User: What chemical problem does a nanobody face on the ParB-related ThiF-related cassette protein E domain-containing protein from Bacteroidales?

Target: MNLFTTLSDVLGNGCTATITIAQKDGIMTVGVLPGNDLVKDAAKNSIVPLNISGTPEELDEGFVAAIAEPIKKTTGLLVDMAAYERAAEEAKAKSKMEEERKAAEKTRKEQYNGYVALAEANLKEQKYRDALKCVESARKVATDAEWPVLDTLERKINETSGSGALFGPADDKSDGKNVTLTQAKGKKKAAPVNEDAEDNEDNDGEE

Starting nanobody: EVQLVESGGGLVQAGGSLRLSCVASGIGFRIKTMAWYRQPPGNERDWVATIAGRLTSYADSVKGRFTVSRDNAKNTLYLQMNSLEPEDTATYYCWDRDREIWGQGTLVTVSS

Predicted complex (target, then binder):
């Protein structure tokens, strides 16, 4: 009966075995400690070595058969622990991803609503360029379903600004001051985003 | 042809004792490695004890209560079961490693 063939049959995939041999007064004590690299160290500490003692001749005759079923049971537990830990980590990752997705959607929606509100406020104050900048900022965070609403708002601004002139707004009161969201929960800096948005107002071509 | 026949099962009260026997017929040489397994009702077969040469090993659930032994002159494997508990209720099978054969089983019922 071969030690390594038996160990291969009982260890299972991903498992290890540590064998310790001590001898005193003609008696050998052999310890076998199964392990699995995928099982966390805390769980591993609950696994106790299997110890078998005998003369060298007794161990040659019976050691391999005597360890087979005890080790098979222990490695089965290790495989189950590894599978459980993998499933738990996957479930935790999915839950964390869902929480992050919800938080990002809340922040996105708050930014969208904020820019739409600024666009409407600027329109009411006859700040047409500033209102269009706010619509552009809203587009950067808008979903596909929100784009038609922004198209309608942009058309309204353009129609209002051009009602008395053939070219450009004659009475545009824009001053560039109401085009960024101030203090919003969960935001760190809104001002740098506004600096990137100014190039869009002067470009009538597509780059 | 070799056959294994278990006997000694029956009804016993919790805390009681029972000795199972497994007789090997048709064997022309010594049995080296044999084991006891049990199958509780509605469950899979579980390992109980192994005898391999002079070495023995036991499942944790039976250590200190069960003792495996053999009588080579009778080609008989024994399982002495002490301090029996209701969870020891099962059909008990003997198994020979070299021939990979099973006995027919003997039912042990432990009542509370």

Advisor: The site is largely helical and mixes glutamates with small and hydrophobic residues, so a binder must cover nonpolar surface while accommodating negative charge. All structures and binding effects here are computed and await experimental confirmation. Numbering is sequential along each chain, without an antibody scheme.

Initially, the binder's framework Y37 and W47 meet the target's E69, with W47 also on P70. In CDR2, A52 rests on the target's G62, R54 on E58 and S57 on A66, while L55 contacts I52, L59, G62 and F63. CDR3's R97 reaches the target's M1.

User: What happens with T50D, A52G and G53P in the binder's CDR2, plus R97T in CDR3?

Advisor: Computed binding goes down sharply, and no reliable pose emerges. Binder T50 and G53 originally graze the target's A65 and E61. Aspartate may be unwelcome near this acidic helix, and proline may distort the loop, but their effects cannot be separated from the others.

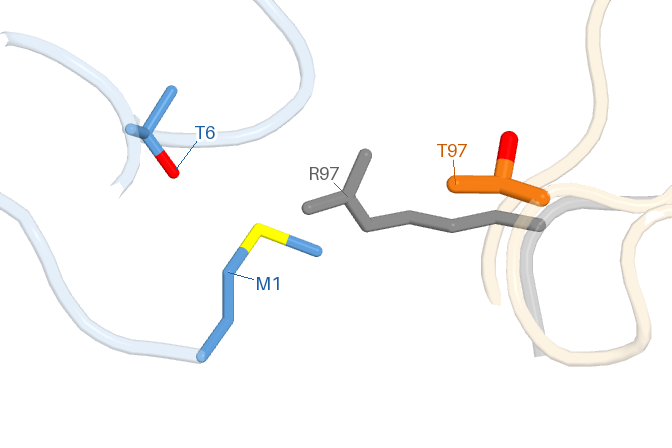
R97T overlaid on the starting pose near target M1 and T6, with the old side chain gray, the new orange and target residues blue. In every panel, a dashed line is a polar contact in that particular model; the text counts only contacts that most of the models share.

User: What about A52T with L55V?

Advisor: Predicted binding is essentially unchanged, so the starting design remains the current lead. Binder V55 touches the target's E58 and G62, giving up leucine's contacts with I52, L59 and F63. Meanwhile, binder T52 adds target E61 and binder T50 settles against A65, which may compensate.

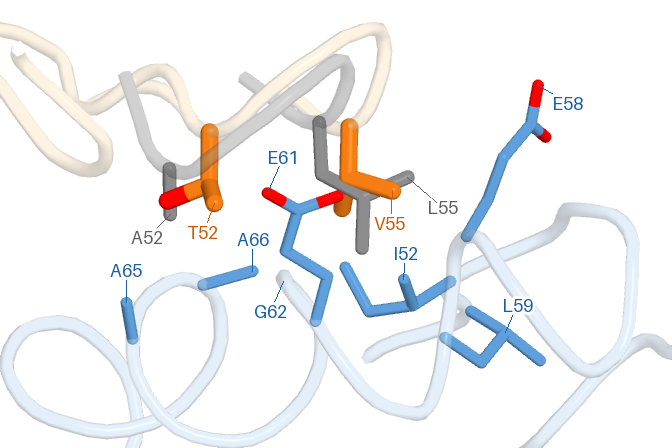
L55V and A52T near target I52, L59, E61 and G62.

User: And S57T alone?

Advisor: The modelled interface improves, and this mutant becomes the current lead. Threonine keeps serine's hydrogen bond to the backbone of target A66 and also reaches target I52. Its extra methyl group probably adds nonpolar packing without sacrificing the hydroxyl.

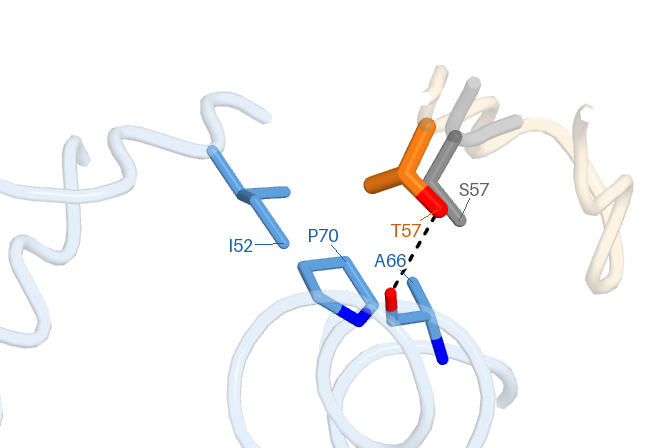
S57T beside target I52, A66 and P70.

User: How do T50K, A52M, G53D and L55A fare in CDR2?

Advisor: They give a large predicted loss, with no dependable pose. Alanine lacks the reach of binder L55 toward the target's I52, L59 and F63, while methionine may crowd target G62. Aspartate near target E61 could also be repelled.

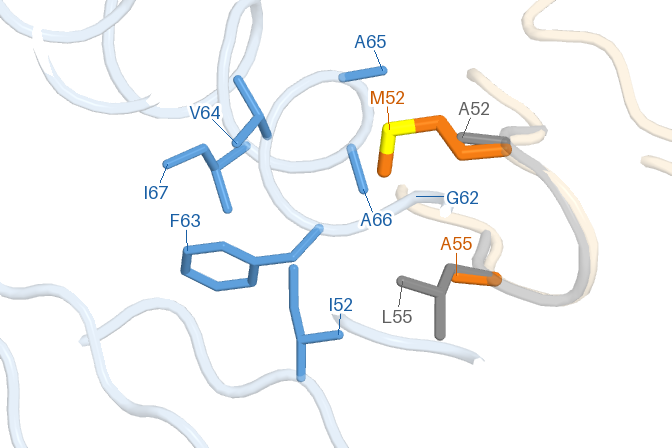
L55A and A52M overlaid on the lead's pose near target I52, G62 and F63.

User: Suppose the substitutions are A52L, G53S, T57N and R97S.

Advisor: This is a much poorer predicted binder, and its placement is uncertain. In the lead, binder A52 lies against target G62, T57 against I52 and A66, and R97 now against A65. Leucine may be too bulky, and asparagine lacks threonine's methyl, though neither is tested alone.

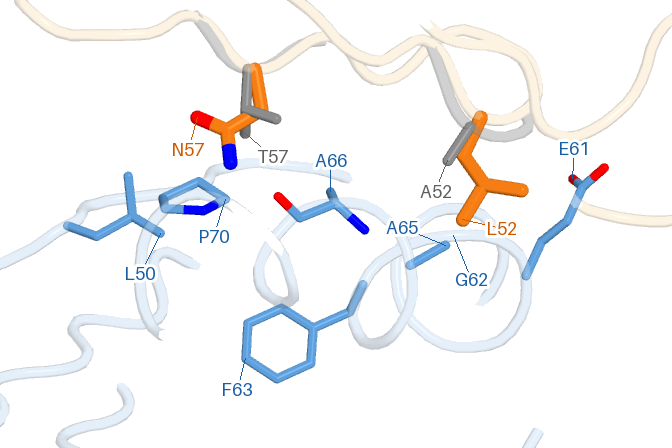
A52L and T57N overlaid on the lead's pose near target G62, A66 and P70.

User: What does R54N with L55M do?

Advisor: The pair is computed to be unfavorable. Binder N54 offers only a hydrogen bond to target E58, where the lead's arginine forms a salt bridge. Methionine retains leucine's partners, but binder T57 loses target I52. The missing charge is a plausible cause, as is altered packing.

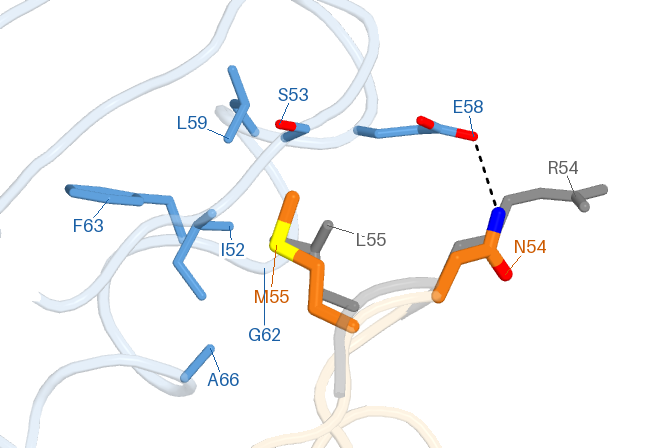
L55M and R54N near target I52, E58, L59 and F63.

User: How about R54K with R97M?

Advisor: Computed binding goes up, making this the current lead. Binder K54 keeps the salt bridge to target E58, and M97 rests on target A65 as arginine does. Methionine may suit that nonpolar spot better, but the contacts do not explain the gain: binder L55 even loses target E58, and T57 loses I52.

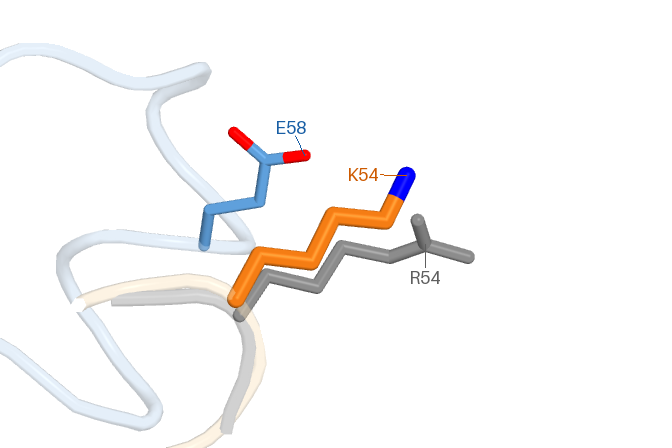
R54K beside target E58.

User: What follows from R30K, I31R and T33P in CDR1, with E100D in CDR3?

Advisor: They bring a predicted gain, and all are carried into the current lead. Binder R31 forms a salt bridge with target E61, whereas isoleucine has no stable partner. P33 sits against target A65, which threonine only brushes. Positions 30 and 100 make no lasting contact before or after.

Elsewhere, binder D46 pairs with the target's K73, W95 meets E69, and M97 reaches M1. Better charge pairing and packing probably both contribute.

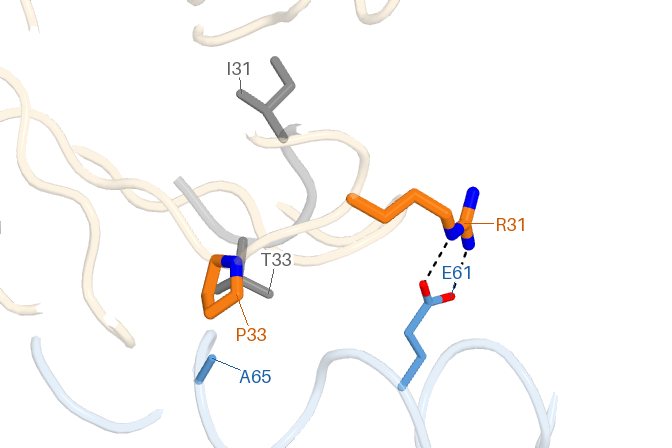
T33P and I31R beside target E61 and A65.

User: What is the effect of L55T by itself?

Advisor: The modelled interface deteriorates severely, and the nanobody adopts another pose. Binder L55 covers the target's I52, L59, G62, F63 and A66; threonine instead lies by A121 and N122, hydrogen bonding to N122 and K127. This isolated change suggests that a short, polar side chain cannot hold the hydrophobic patch.

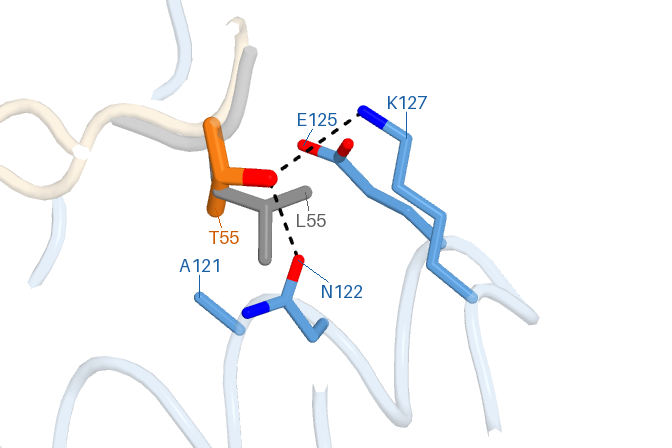
L55T near target A121, N122 and K127, with the lead overlaid on the mutant's pose.

User: And K54R, L55I, T57S and D98S together?

Advisor: The combination is computed to be strongly unfavorable. Binder R54 forms a salt bridge with target E58, but I55 misses L59, F63 and A66, and S57 lacks the contacts that T57 now makes with I52 and P70. Binder S98 drops a faint touch on target M1, and the D46 and W95 contacts disappear. Thinner hydrophobic packing seems to outweigh the bridge.

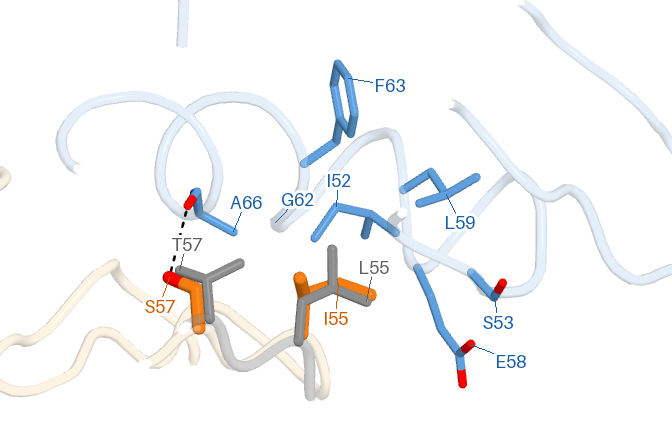
L55I and T57S near target I52, L59, F63 and A66.

User: How does L55G with M97I compare?

Advisor: Computed binding falls steeply, leaving no trustworthy pose. Glycine removes the binder side chain that covers target I52, L59 and F63, a likely cause. Isoleucine may also fit the target's M1 and A65 less well than flexible methionine.

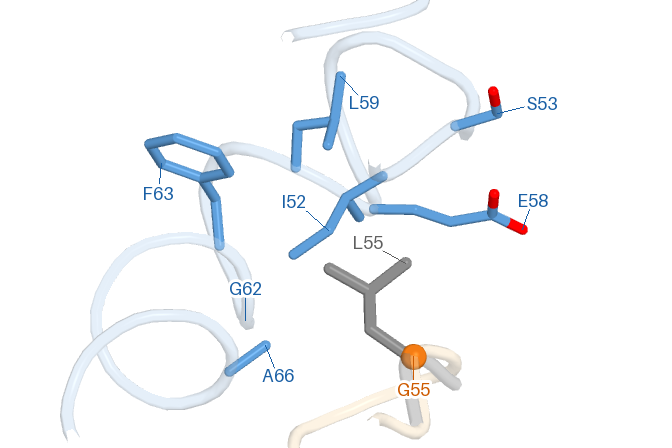
L55G overlaid on the lead's pose near target I52, L59 and F63.

User: What about G53Y with T57R?

Advisor: The predicted loss is large, and the model finds no convincing placement. Both substitutions add bulk, where binder G53 skims target E61 and T57 nestles among target I52, A66 and P70. Arginine also brings charge to that nonpolar spot, so crowding or poor solvation may be responsible.

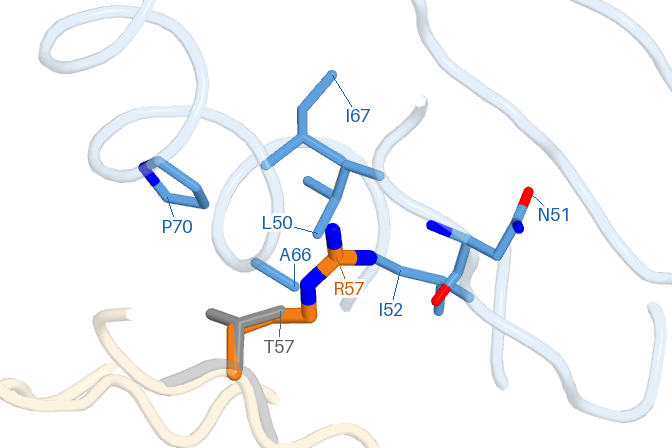
T57R overlaid on the lead's pose near target I52, A66 and P70.

User: What comes of P33E, A52S, G53N and L55V?

Advisor: The mutant is a far poorer predicted binder, without a well-defined pose. Glutamate replaces the binder proline on target A65, near the acidic E61, and serine brings a hydroxyl toward target G62. Valine is tolerated alongside A52T in an earlier background, so it cannot simply take the blame.

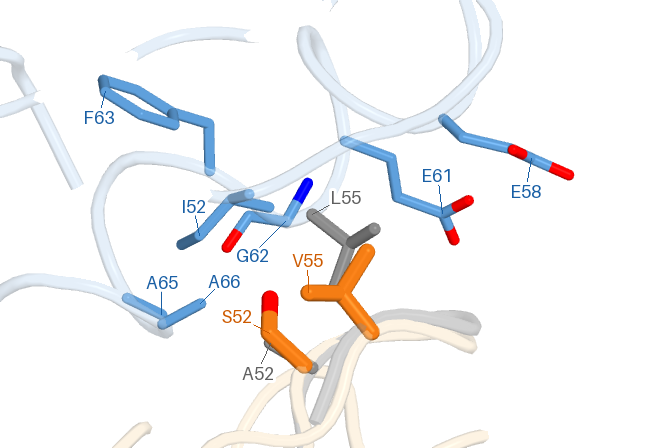
L55V and A52S overlaid on the lead's pose near target I52, G62 and F63.

User: And P33L with D98T?

Advisor: The modelled interface deteriorates. Binder L33 still contacts target A65, while T98 loses aspartate's light touch on M1. Farther away, binder Y37 and W95 stop packing against target E69, and D46 loses its bridge to K73. The larger leucine may shift how the nanobody sits.

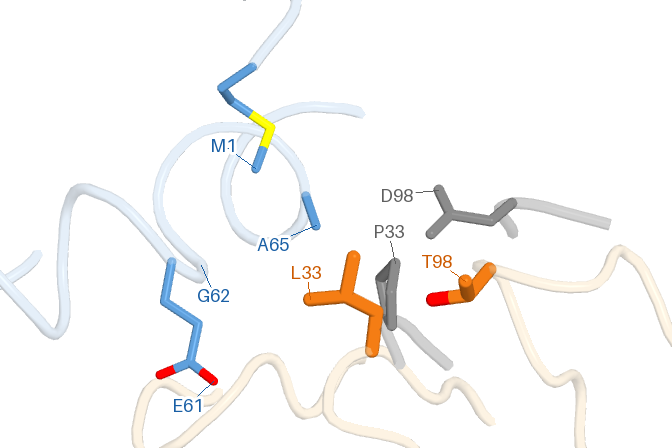
P33L and D98T near target M1 and A65.

User: How do R31W, T50S, A52G and D98E perform?

Advisor: Computed binding holds about level, and the current lead stays. Binder W31 keeps contact with target E61 without the salt bridge, S50 remains marginal, G52 loosens from target G62, and L55 loses A66. In return, binder E98 hydrogen bonds to the backbone of target M1, which P33 also reaches. These changes apparently balance.

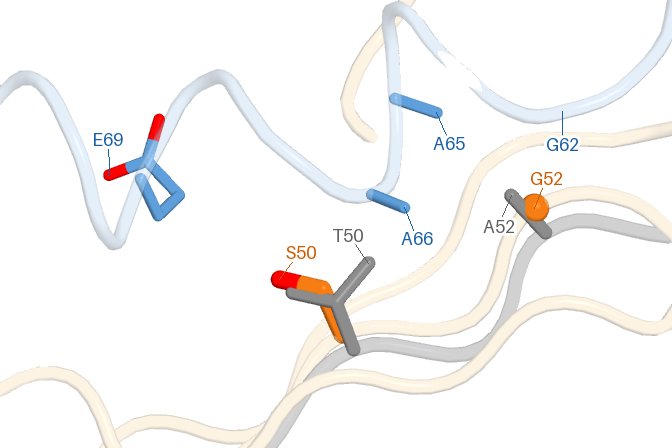
A52G and T50S near target G62, A65, A66 and E69.

User: What does T50R do alone?

Advisor: It is computed to be highly unfavorable, and no credible pose remains. Binder T50 only grazes the target's A65, A66 and E69, yet that need not mean spare room. Arginine probably cannot fit against the helix, even with a glutamate nearby.

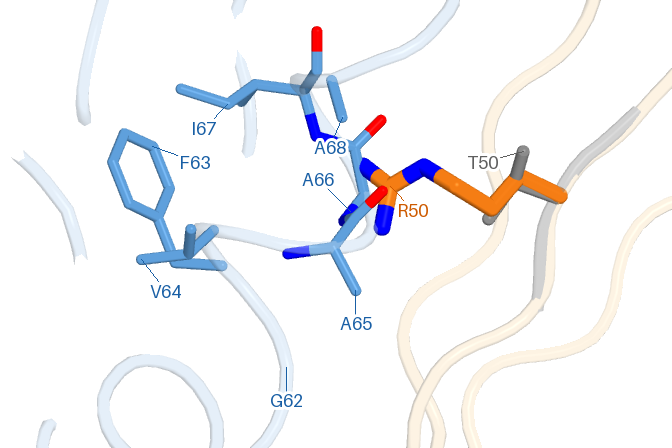
T50R overlaid on the lead's pose near target A65 and A66.

User: What about R31I with T57S?

Advisor: Computed binding goes down. Binder I31 loses the salt bridge and packing with target E61. S57 keeps the hydrogen bond to the backbone of target A66 but gives up packing on I52, A66 and P70. Both losses probably matter.

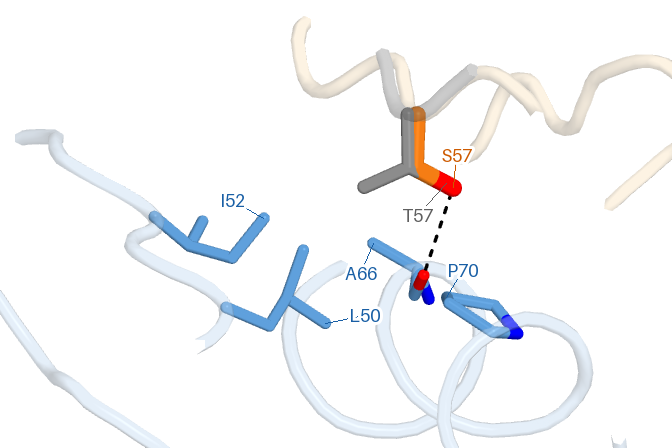
T57S near target I52, A66 and P70.

User: Which design is best overall, and what does this target want?

Advisor: The current lead, carrying R30K, I31R, T33P, R54K, S57T, R97M and E100D, is a far better predicted binder than the start, with moderate confidence in its interface.

Final nanobody: EVQLVESGGGLVQAGGSLRLSCVASGIGFKRKPMAWYRQPPGNERDWVATIAGKLTTYADSVKGRFTVSRDNAKNTLYLQMNSLEPEDTATYYCWDMDRDIWGQGTLVTVSS

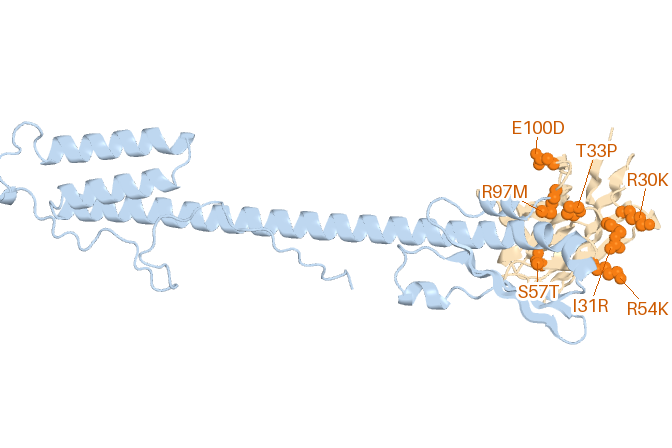
The final complex, with the target pale blue, the binder pale orange and side chains that differ from the start as orange spheres.

The predictions favor a hydrophobic center, with leucine at binder position 55 covering the target's I52, L59 and F63. Threonine at binder 57 combines nonpolar packing with a hydrogen bond to the backbone of target A66. Binder P33 and M97 cover target A65, while Y37, W47 and W95 surround E69.

Around that center they favor complementary charges: binder R31 by target E61, K54 by E58, and D46 by K73. The evidence comes from combined substitutions, and tryptophan at 31 is tolerated in one of them.

Binder positions 50, 52 and 53 appear best kept small, although G53 is never changed alone. The clearest things to avoid are a short, polar side chain at binder 55 and a long, charged one at 50, each of which produces a large predicted loss by itself.